# Changing a nanobody side chain by side chain against a SurA N-terminal domain-containing protein

The starting design is a 112-residue nanobody that sits against a mostly helical surface of its target, a SurA N-terminal domain-containing protein from Actinomycetota. All structures and all verdicts on binding here come from computed predictions, not from measurement.

Target sequence: MSAVAVVGALAGCSAKPGVAATVNGQEISTQEVATTISDFEPLSGDIAASAVLNELVLEPIYLKVAEKYDVAVSVDDAKSAIASAFEGQTTIPDSAGTIAIARFELTANKISESTDASAIAEEIAAELKAASISVNPRFGTFDPETASVTSVVTSPTTPAWQFATATPTATATPTQ

Starting design: EVQLVESGGGLVQAGGSLRLSCVASGISLFRIDMAWYRQPPGNERDWVATIELGDIDYADSVKGRFTVSRDNAKNTLYLQMNSLEPEDTATYYCWDEFFSIWGQGTLVTVSS

Co-folded model of the target and the binder:
Amino acid sequence: MSAVAVVGALAGCSAKPGVAATVNGQEISTQEVATTISDFEPLSGDIAASAVLNELVLEPIYLKVAEKYDVAVSVDDAKSAIASAFEGQTTIPDSAGTIAIARFELTANKISESTDASAIAEEIAAELKAASISVNPRFGTFDPETASVTSVVTSPTTPAWQFATATPTATATPTQ
Amino acid sequence: EVQLVESGGGLVQAGGSLRLSCVASGISLFRIDMAWYRQPPGNERDWVATIELGDIDYADSVKGRFTVSRDNAKNTLYLQMNSLEPEDTATYYCWDEFFSIWGQGTLVTVSS
């Protein structure tokens, strides 16, 4: 009986159950993504898992560089921004994912206002290129050739419309 | 509730200028990835410009005539439109990538 050992742990296997992405060996759980989506629901309705995951992946990369330049936003300032954004809501979220999103957004703004903005962006791009990133394809697409400092995890093609057009006789645009 | 509200549209003669505003409420978004789109009458929505962490890209048809800027203190994204042409007639929308939301739009009409 020939038993062919299946090398089921081959490089490039799909992500582990319960893991949405990894960044330099650190796991972002599917539960963290789901909790973050739920936290934002009262403000905006259902946000895309890929949008949440994109910012959760970028946050540690941004914070690493921003701390070197003293432009990183503190957890406490992120919590204050969350409290302000959720003013009037029954519950103010305090989940790690929601704090990370707010911290990332505030830090990115502080970077954009810095006199060192170009240098910081170049270092973030270098850190992104050097980072070991994997993304569960259920949550989005990661392509290191097209990744940018603001877009690492992408969703399926964005719908081309939000309003109905005239009667559908439009010719499709050729693609390369 | 997070909302985007565009304003500043109106009727303007060819060669004229308008400045559009997009005000965000809720989490200020502290936004790093936003865009302007437009929908000409009877047509699909077309990309106009994107701002990403200090980088601004424009559609070829508006490059050199349109300028994007933002004011973080007012939580506002701007589109300055100069040298307007009748082909610029459209409803203009701003877009936030993270929330995947559109504003309600503001109509720009450019007369010959």

Residues are numbered sequentially along each chain, not by an antibody scheme. The binder's CDR3 places F98 among target F40, I47, A51, V52, E55 and I101, with F99 alongside. CDR1 and CDR2 lie along the target helix bearing E105, A108 and N109. In the framework, V2 forms a backbone hydrogen bond with target L43, and N72 bonds to target E113. Each mutant carries changes to the binder and is compared with the parent, the best design up to that point.

## 1. F30->Y and L53->F

In CDR1, F30 lies against target E105 and L106 and bonds through its backbone to N109. In CDR2, L53 touches target Y62, A108 and I111. With both side chains enlarged, predicted binding is about the same, and the parent stays. The binder shifts so that Y30 meets target A108 and N109, and F53 meets A108, I111, A121 and T150. The larger rings seem to trade one set of contacts for another.

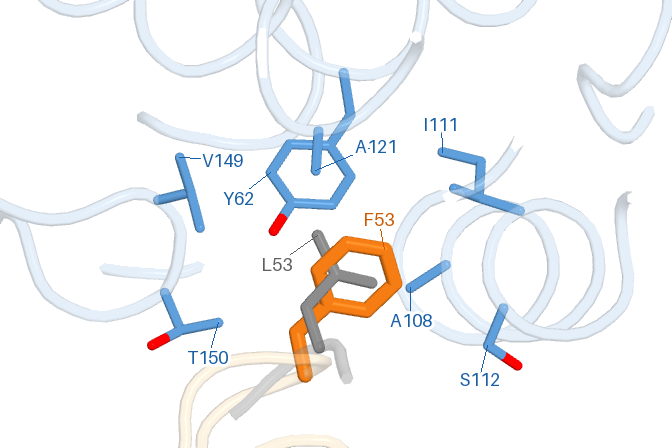
L53->F near target Y62, A108, I111 and A121, with the old side chain in gray, the new one in orange and target residues in blue. Dashes in these pictures mark polar contacts in a single prediction; the description keeps to bonds found in a majority of the models.

## 2. F99->M

F99 rests on target F40 and S44. Methionine here is predicted to diminish binding, and the change is dropped. The mutant has no reliable pose. Since methionine is also hydrophobic, the loss suggests that a flat, rigid ring suits target F40 better than a flexible chain does.

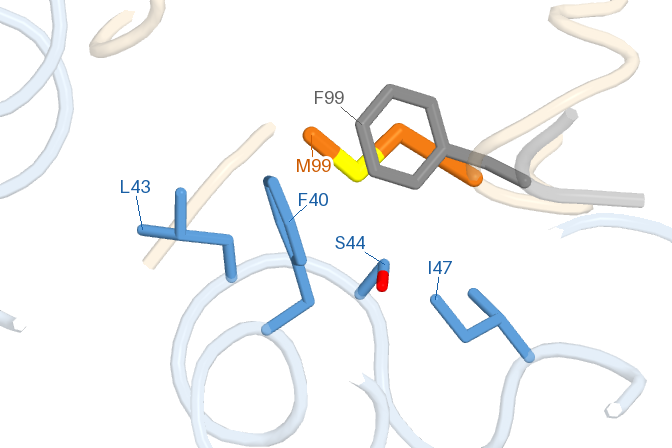
F99->M beside target F40, L43, S44 and I47.

## 3. I27->Y and R31->K

I27 contacts target L43 and A85, while R31 only grazes E105 and N109. The mutant is far less likely to bind, by the model, and is discarded. No trustworthy complex emerges. Tyrosine may crowd position 27, or lysine may lack arginine's reach and hydrogen-bonding range, but the effects cannot be separated.

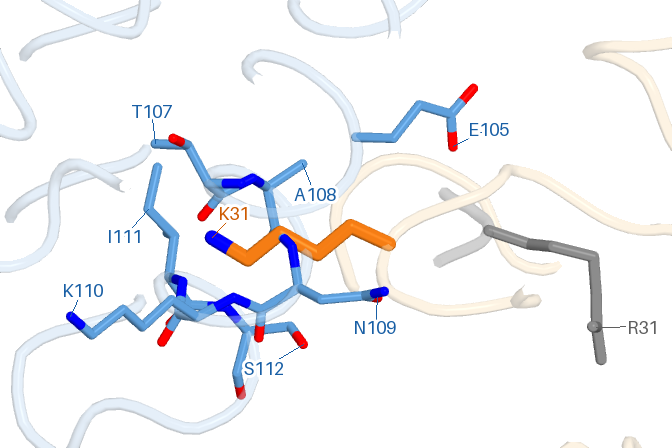
R31->K, overlaid on the parent's pose, near target E105, A108 and N109.

## 4. L53->F and F99->E

L53 sits against target Y62, A108 and I111, and F99 against F40 and S44. This pair is predicted to be very harmful, so the parent stands. The model cannot place the mutant with confidence. F53 is tolerated in mutant 1, which casts suspicion on the glutamate, a charge where a ring had covered target F40.

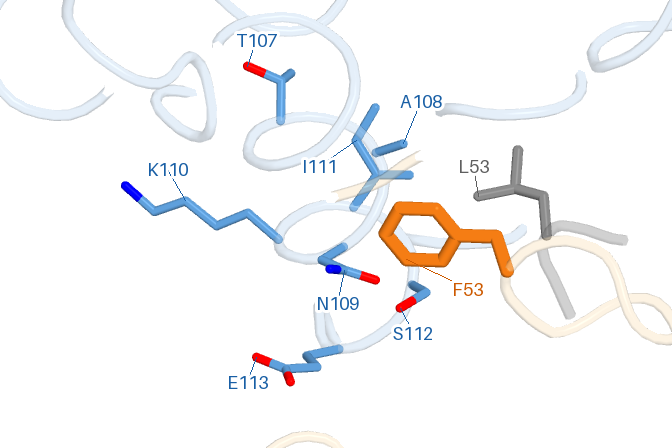
L53->F, overlaid on the parent's pose, near target A108, I111 and S112.

## 5. F98->R

F98 is surrounded by target F40, I47, A51, V52, E55 and I101. With arginine, the design is predicted to bind much more weakly, and it is rejected. Its pose is uncertain. Although target E55 offers an opposite charge, the site is mostly nonpolar and probably cannot make up for the lost ring or the cost of burying a charged group.

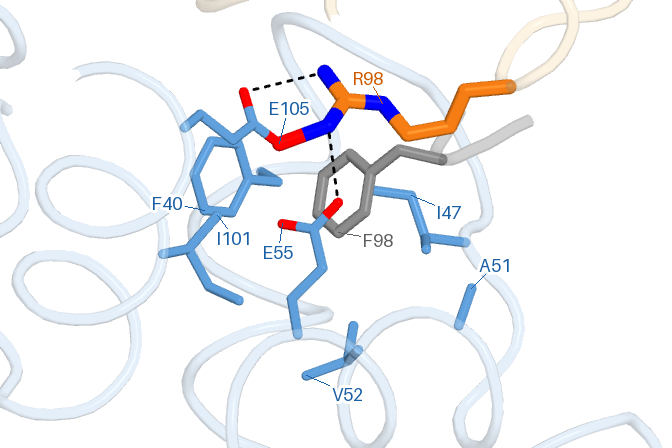
F98->R among target F40, I47, A51, V52, E55 and I101.

## 6. I32->P and E52->R

I32 touches target F104, A108 and T150, and the binder's E52 also touches T150. Together the changes are predicted to boost binding, and this mutant becomes the parent. In a shifted pose, P32 lies against target E105, R52 stays on T150, and binder N72 gains a hydrogen bond to N109. Proline may stiffen CDR1, and replacing an acid with a base may suit this acidic target, but neither change is tested alone.

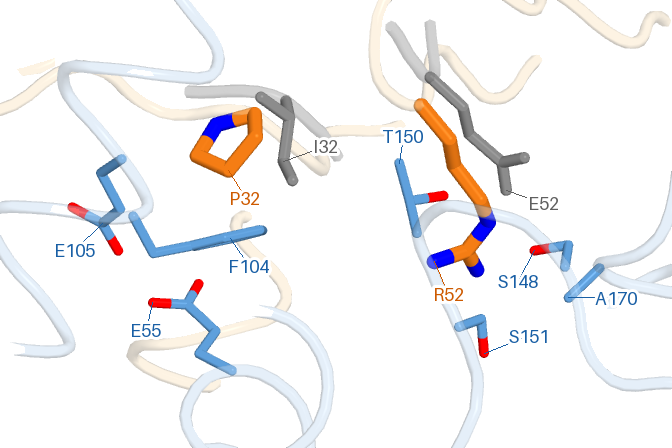
I32->P and E52->R near target F104, E105 and T150.

## 7. P32->Y and D55->F

P32 leans on target E105, and the binder's D55 just brushes V149. The mutant is predicted to bind far worse and is set aside. It yields no dependable pose. Tyrosine could be too bulky beside the helix, or losing either proline or aspartate could reshape a loop.

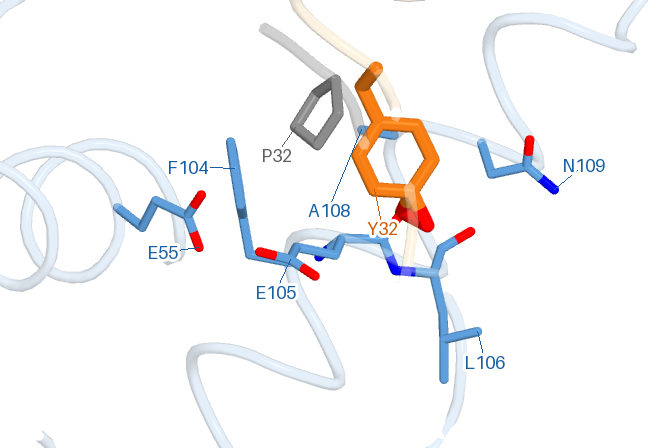
P32->Y near target F104, E105, A108 and N109.

## 8. F30->D and L53->Q

In this parent, F30 contacts target E105, A108 and N109, and L53 contacts Y62, A108 and T150. The two polar replacements are predicted to diminish binding sharply, and neither is kept. With no credible pose, the cause is open: aspartate may be repelled by target E105, and glutamine may fit poorly on leucine's largely nonpolar patch.

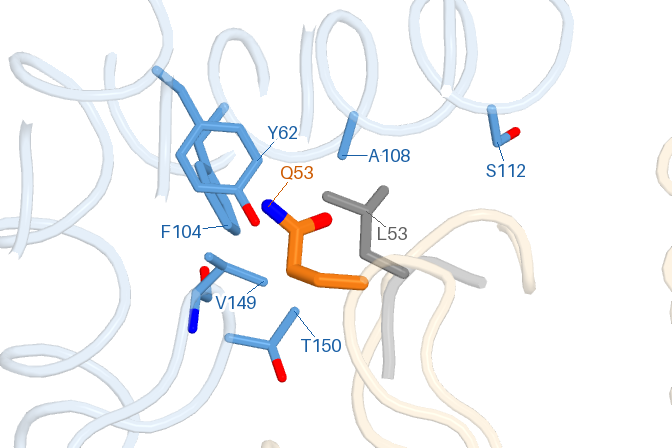
L53->Q, overlaid on the parent's pose, near target Y62, A108 and T150.

## 9. S28->D and F30->R

S28 makes only glancing contact with target A81, S84 and A85, while F30 lies on E105, A108 and N109. By the model, this mutant is much less likely to bind, and the parent remains. No placement is convincing. Both charges at position 30 now accompany large losses, hinting that it prefers a neutral residue, though each comes with a second change.

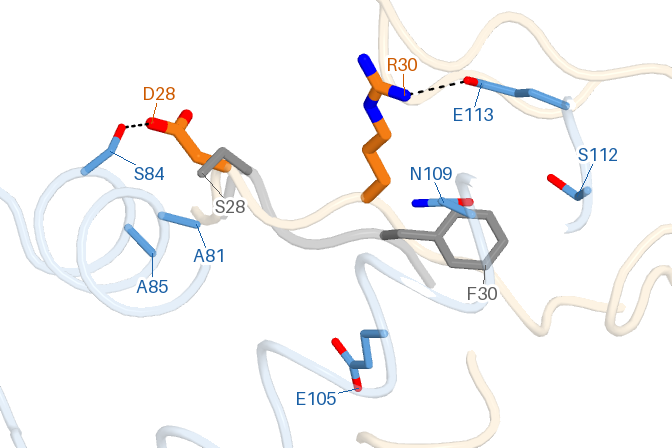
S28->D and F30->R near target S84, A85, E105 and N109.

## 10. L29->Y

L29 contacts target A102 and L106. The tyrosine mutant is predicted to bind more tightly and takes over as the parent. Y29 lies against target A81, E105 and L106 and forms a hydrogen bond to E105. As the pose adjusts, the binder's F30 backbone bonds to target N109 and R70 to S112, while N72 loses its bond to N109. The gain belongs to this one change, and may reflect a ring that spans two helices, its polar tip, or the accompanying shift.

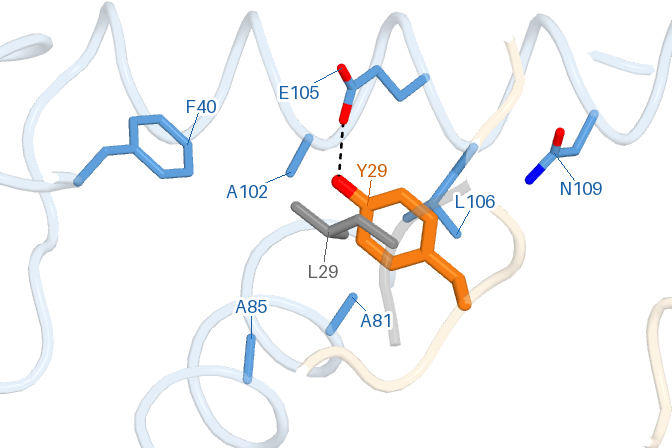
L29->Y among target A81, A102, E105 and L106.

## 11. S28->T and F30->P

S28 hardly reaches target A81, S84 and A85, and F30 touches N109 and bonds to it through the backbone. These changes are predicted to be helpful, and both pass into the new parent. The binder moves again: T28 rests on target S84 and hydrogen-bonds to it, P30 keeps the backbone bond to N109, and R70 lets go of S112. An aromatic ring is evidently dispensable at position 30. Threonine's new contact and proline's rigidity are both plausible sources of the gain.

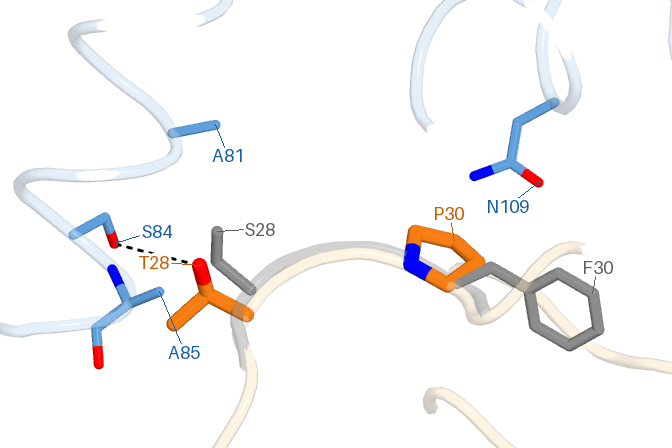
S28->T and F30->P near target S84, A85 and N109.

## 12. T28->D and P32->V

T28 touches and hydrogen-bonds to target S84, and P32 sits against E105. The mutant is predicted to bind worse and is not retained. Yet in its shifted pose D28 keeps both interactions with target S84, and V32 touches A108 as well as E105. The contacts do not explain the loss; added negative charge or a looser loop might.

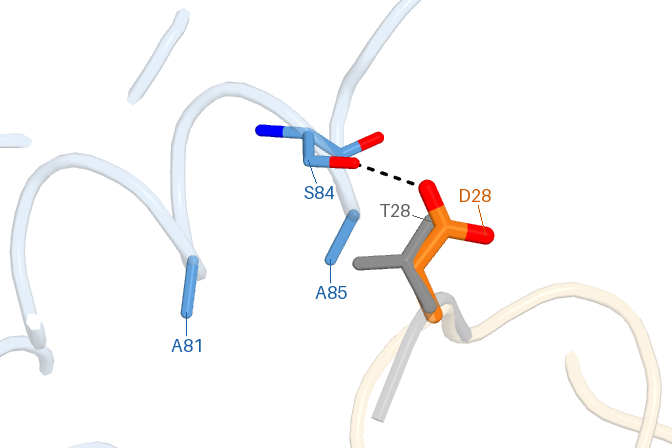
T28->D beside target A81, S84 and A85.

## 13. D57->S

D57, in CDR2, has no lasting contact with the target. Serine is predicted to be harmless but no help, so the parent is unchanged. S57 also makes no steady contact. The pose shifts, with binder R52 leaving target T150 to bond with the backbone of T146 and A147, and L53 losing A108 and I111. These gains and losses may roughly cancel.

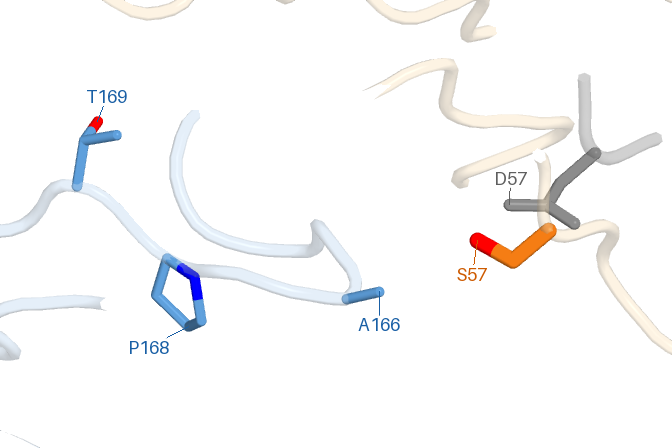
D57->S with target A166, P168 and T169.

## 14. T28->E and F98->I

T28 bonds to target S84, while F98 fills the pocket that includes F40, V52 and I101. Binding is predicted to be much weaker, and the changes are abandoned. The model settles on no clear pose. Isoleucine is nonpolar but may be too small for the pocket, and an acid at position 28 could add to the cost.

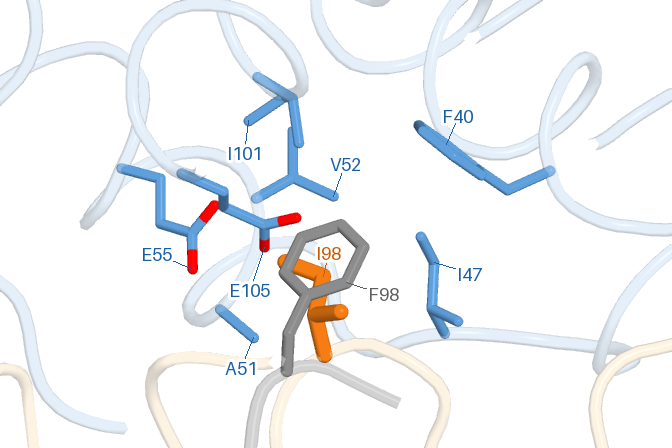
F98->I among target F40, I47, A51, V52, E55 and I101.

## 15. P32->K and F98->V

P32 contacts target E105, and F98 occupies its mostly hydrophobic pocket. The pair is predicted to be severely harmful and goes no further. There is no reliable complex to inspect. Valine would leave even more space unfilled than isoleucine, and lysine gives up proline's constraint, so either could be responsible.

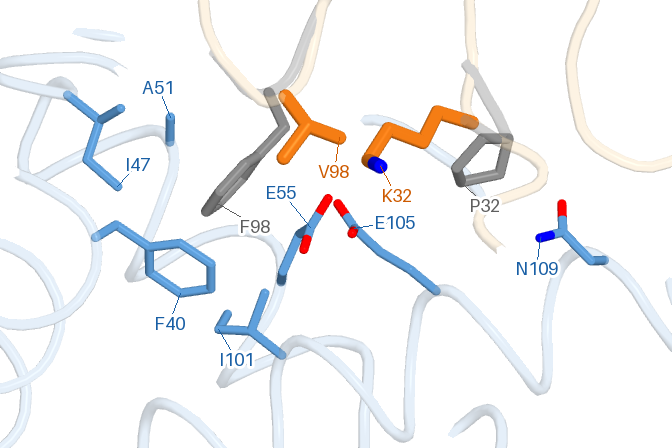
P32->K and F98->V, overlaid on the parent's pose, near target F40, I47, I101 and E105.

## 16. Y29->F and D57->W

Y29 touches target A81, E105 and L106 and bonds to E105, whereas D57 has no regular partner. The mutant is about as likely to bind as the parent, by the model, and does not replace it. After a shift, F29 lies on target A81, I82, A85 and A102, W57 reaches P168 and P174, and T28 loses S84. The ring at position 29 may matter more than its hydroxyl, although tryptophan could be masking a loss.

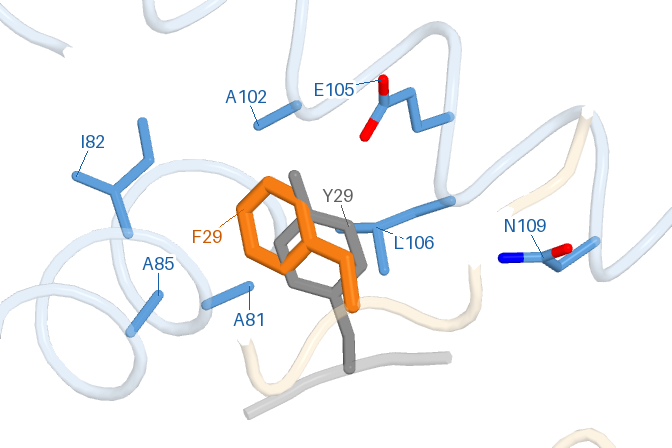
Y29->F among target A81, I82, A85, A102 and E105.

## 17. R31->Y and F98->K

In this parent R31 forms a salt bridge with target E105, and F98 is still enclosed by F40, I47 and their neighbors. The mutant is predicted to bind far more weakly and is rejected. No confident structure results. Lysine probably suits the pocket as poorly as arginine does, and removing the salt bridge may compound the loss.

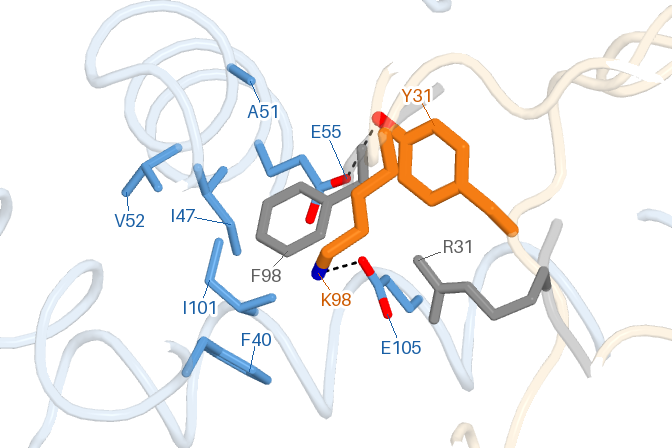
R31->Y and F98->K with target F40, I47, V52, E55 and E105.

## What this target wants from a binder

The best design is mutant 11, which carries S28->T, L29->Y, F30->P, I32->P and E52->R. It has a confidently modelled interface and is predicted to bind far better than the starting design.

Final design: EVQLVESGGGLVQAGGSLRLSCVASGITYPRPDMAWYRQPPGNERDWVATIRLGDIDYADSVKGRFTVSRDNAKNTLYLQMNSLEPEDTATYYCWDEFFSIWGQGTLVTVSS

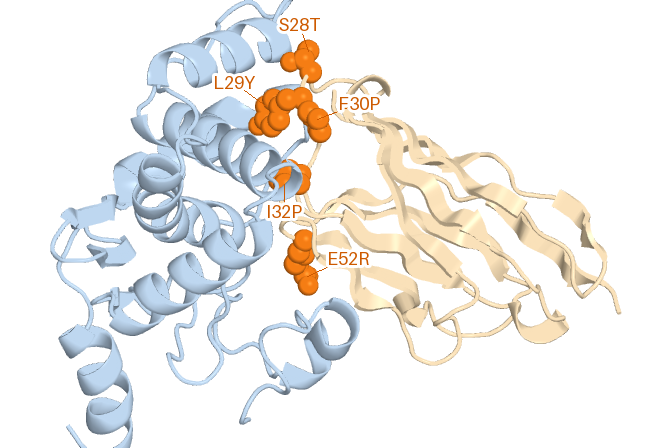
The final complex, with the target in pale blue, the binder in pale orange and side chains that differ from the start as orange spheres.

The predictions favor phenylalanine at both binder positions 98 and 99, covering the largely hydrophobic site around target F40. Each has a single change showing its importance, and no mutant that alters either holds its ground.

In CDR1 they favor an aromatic ring at 29, between target A81 and the helix carrying E105 and L106. They also favor threonine at 28, bonding to target S84, and prolines at 30 and 32, though these are tested only in combination. Binder R31 pairs with target E105 and seems worth keeping. In CDR2, a hydrophobic residue at 53 suits target A108 and I111, R52 rests on T150, and position 57 appears tolerant. Binder V2, R70 and N72 add framework hydrogen bonds to target L43, N109 and E113.

The predictions argue against charged or smaller side chains at 98 and 99. More tentatively, they disfavor acids at 28, either charge at 30, a polar residue at 53, and replacing the proline at 32.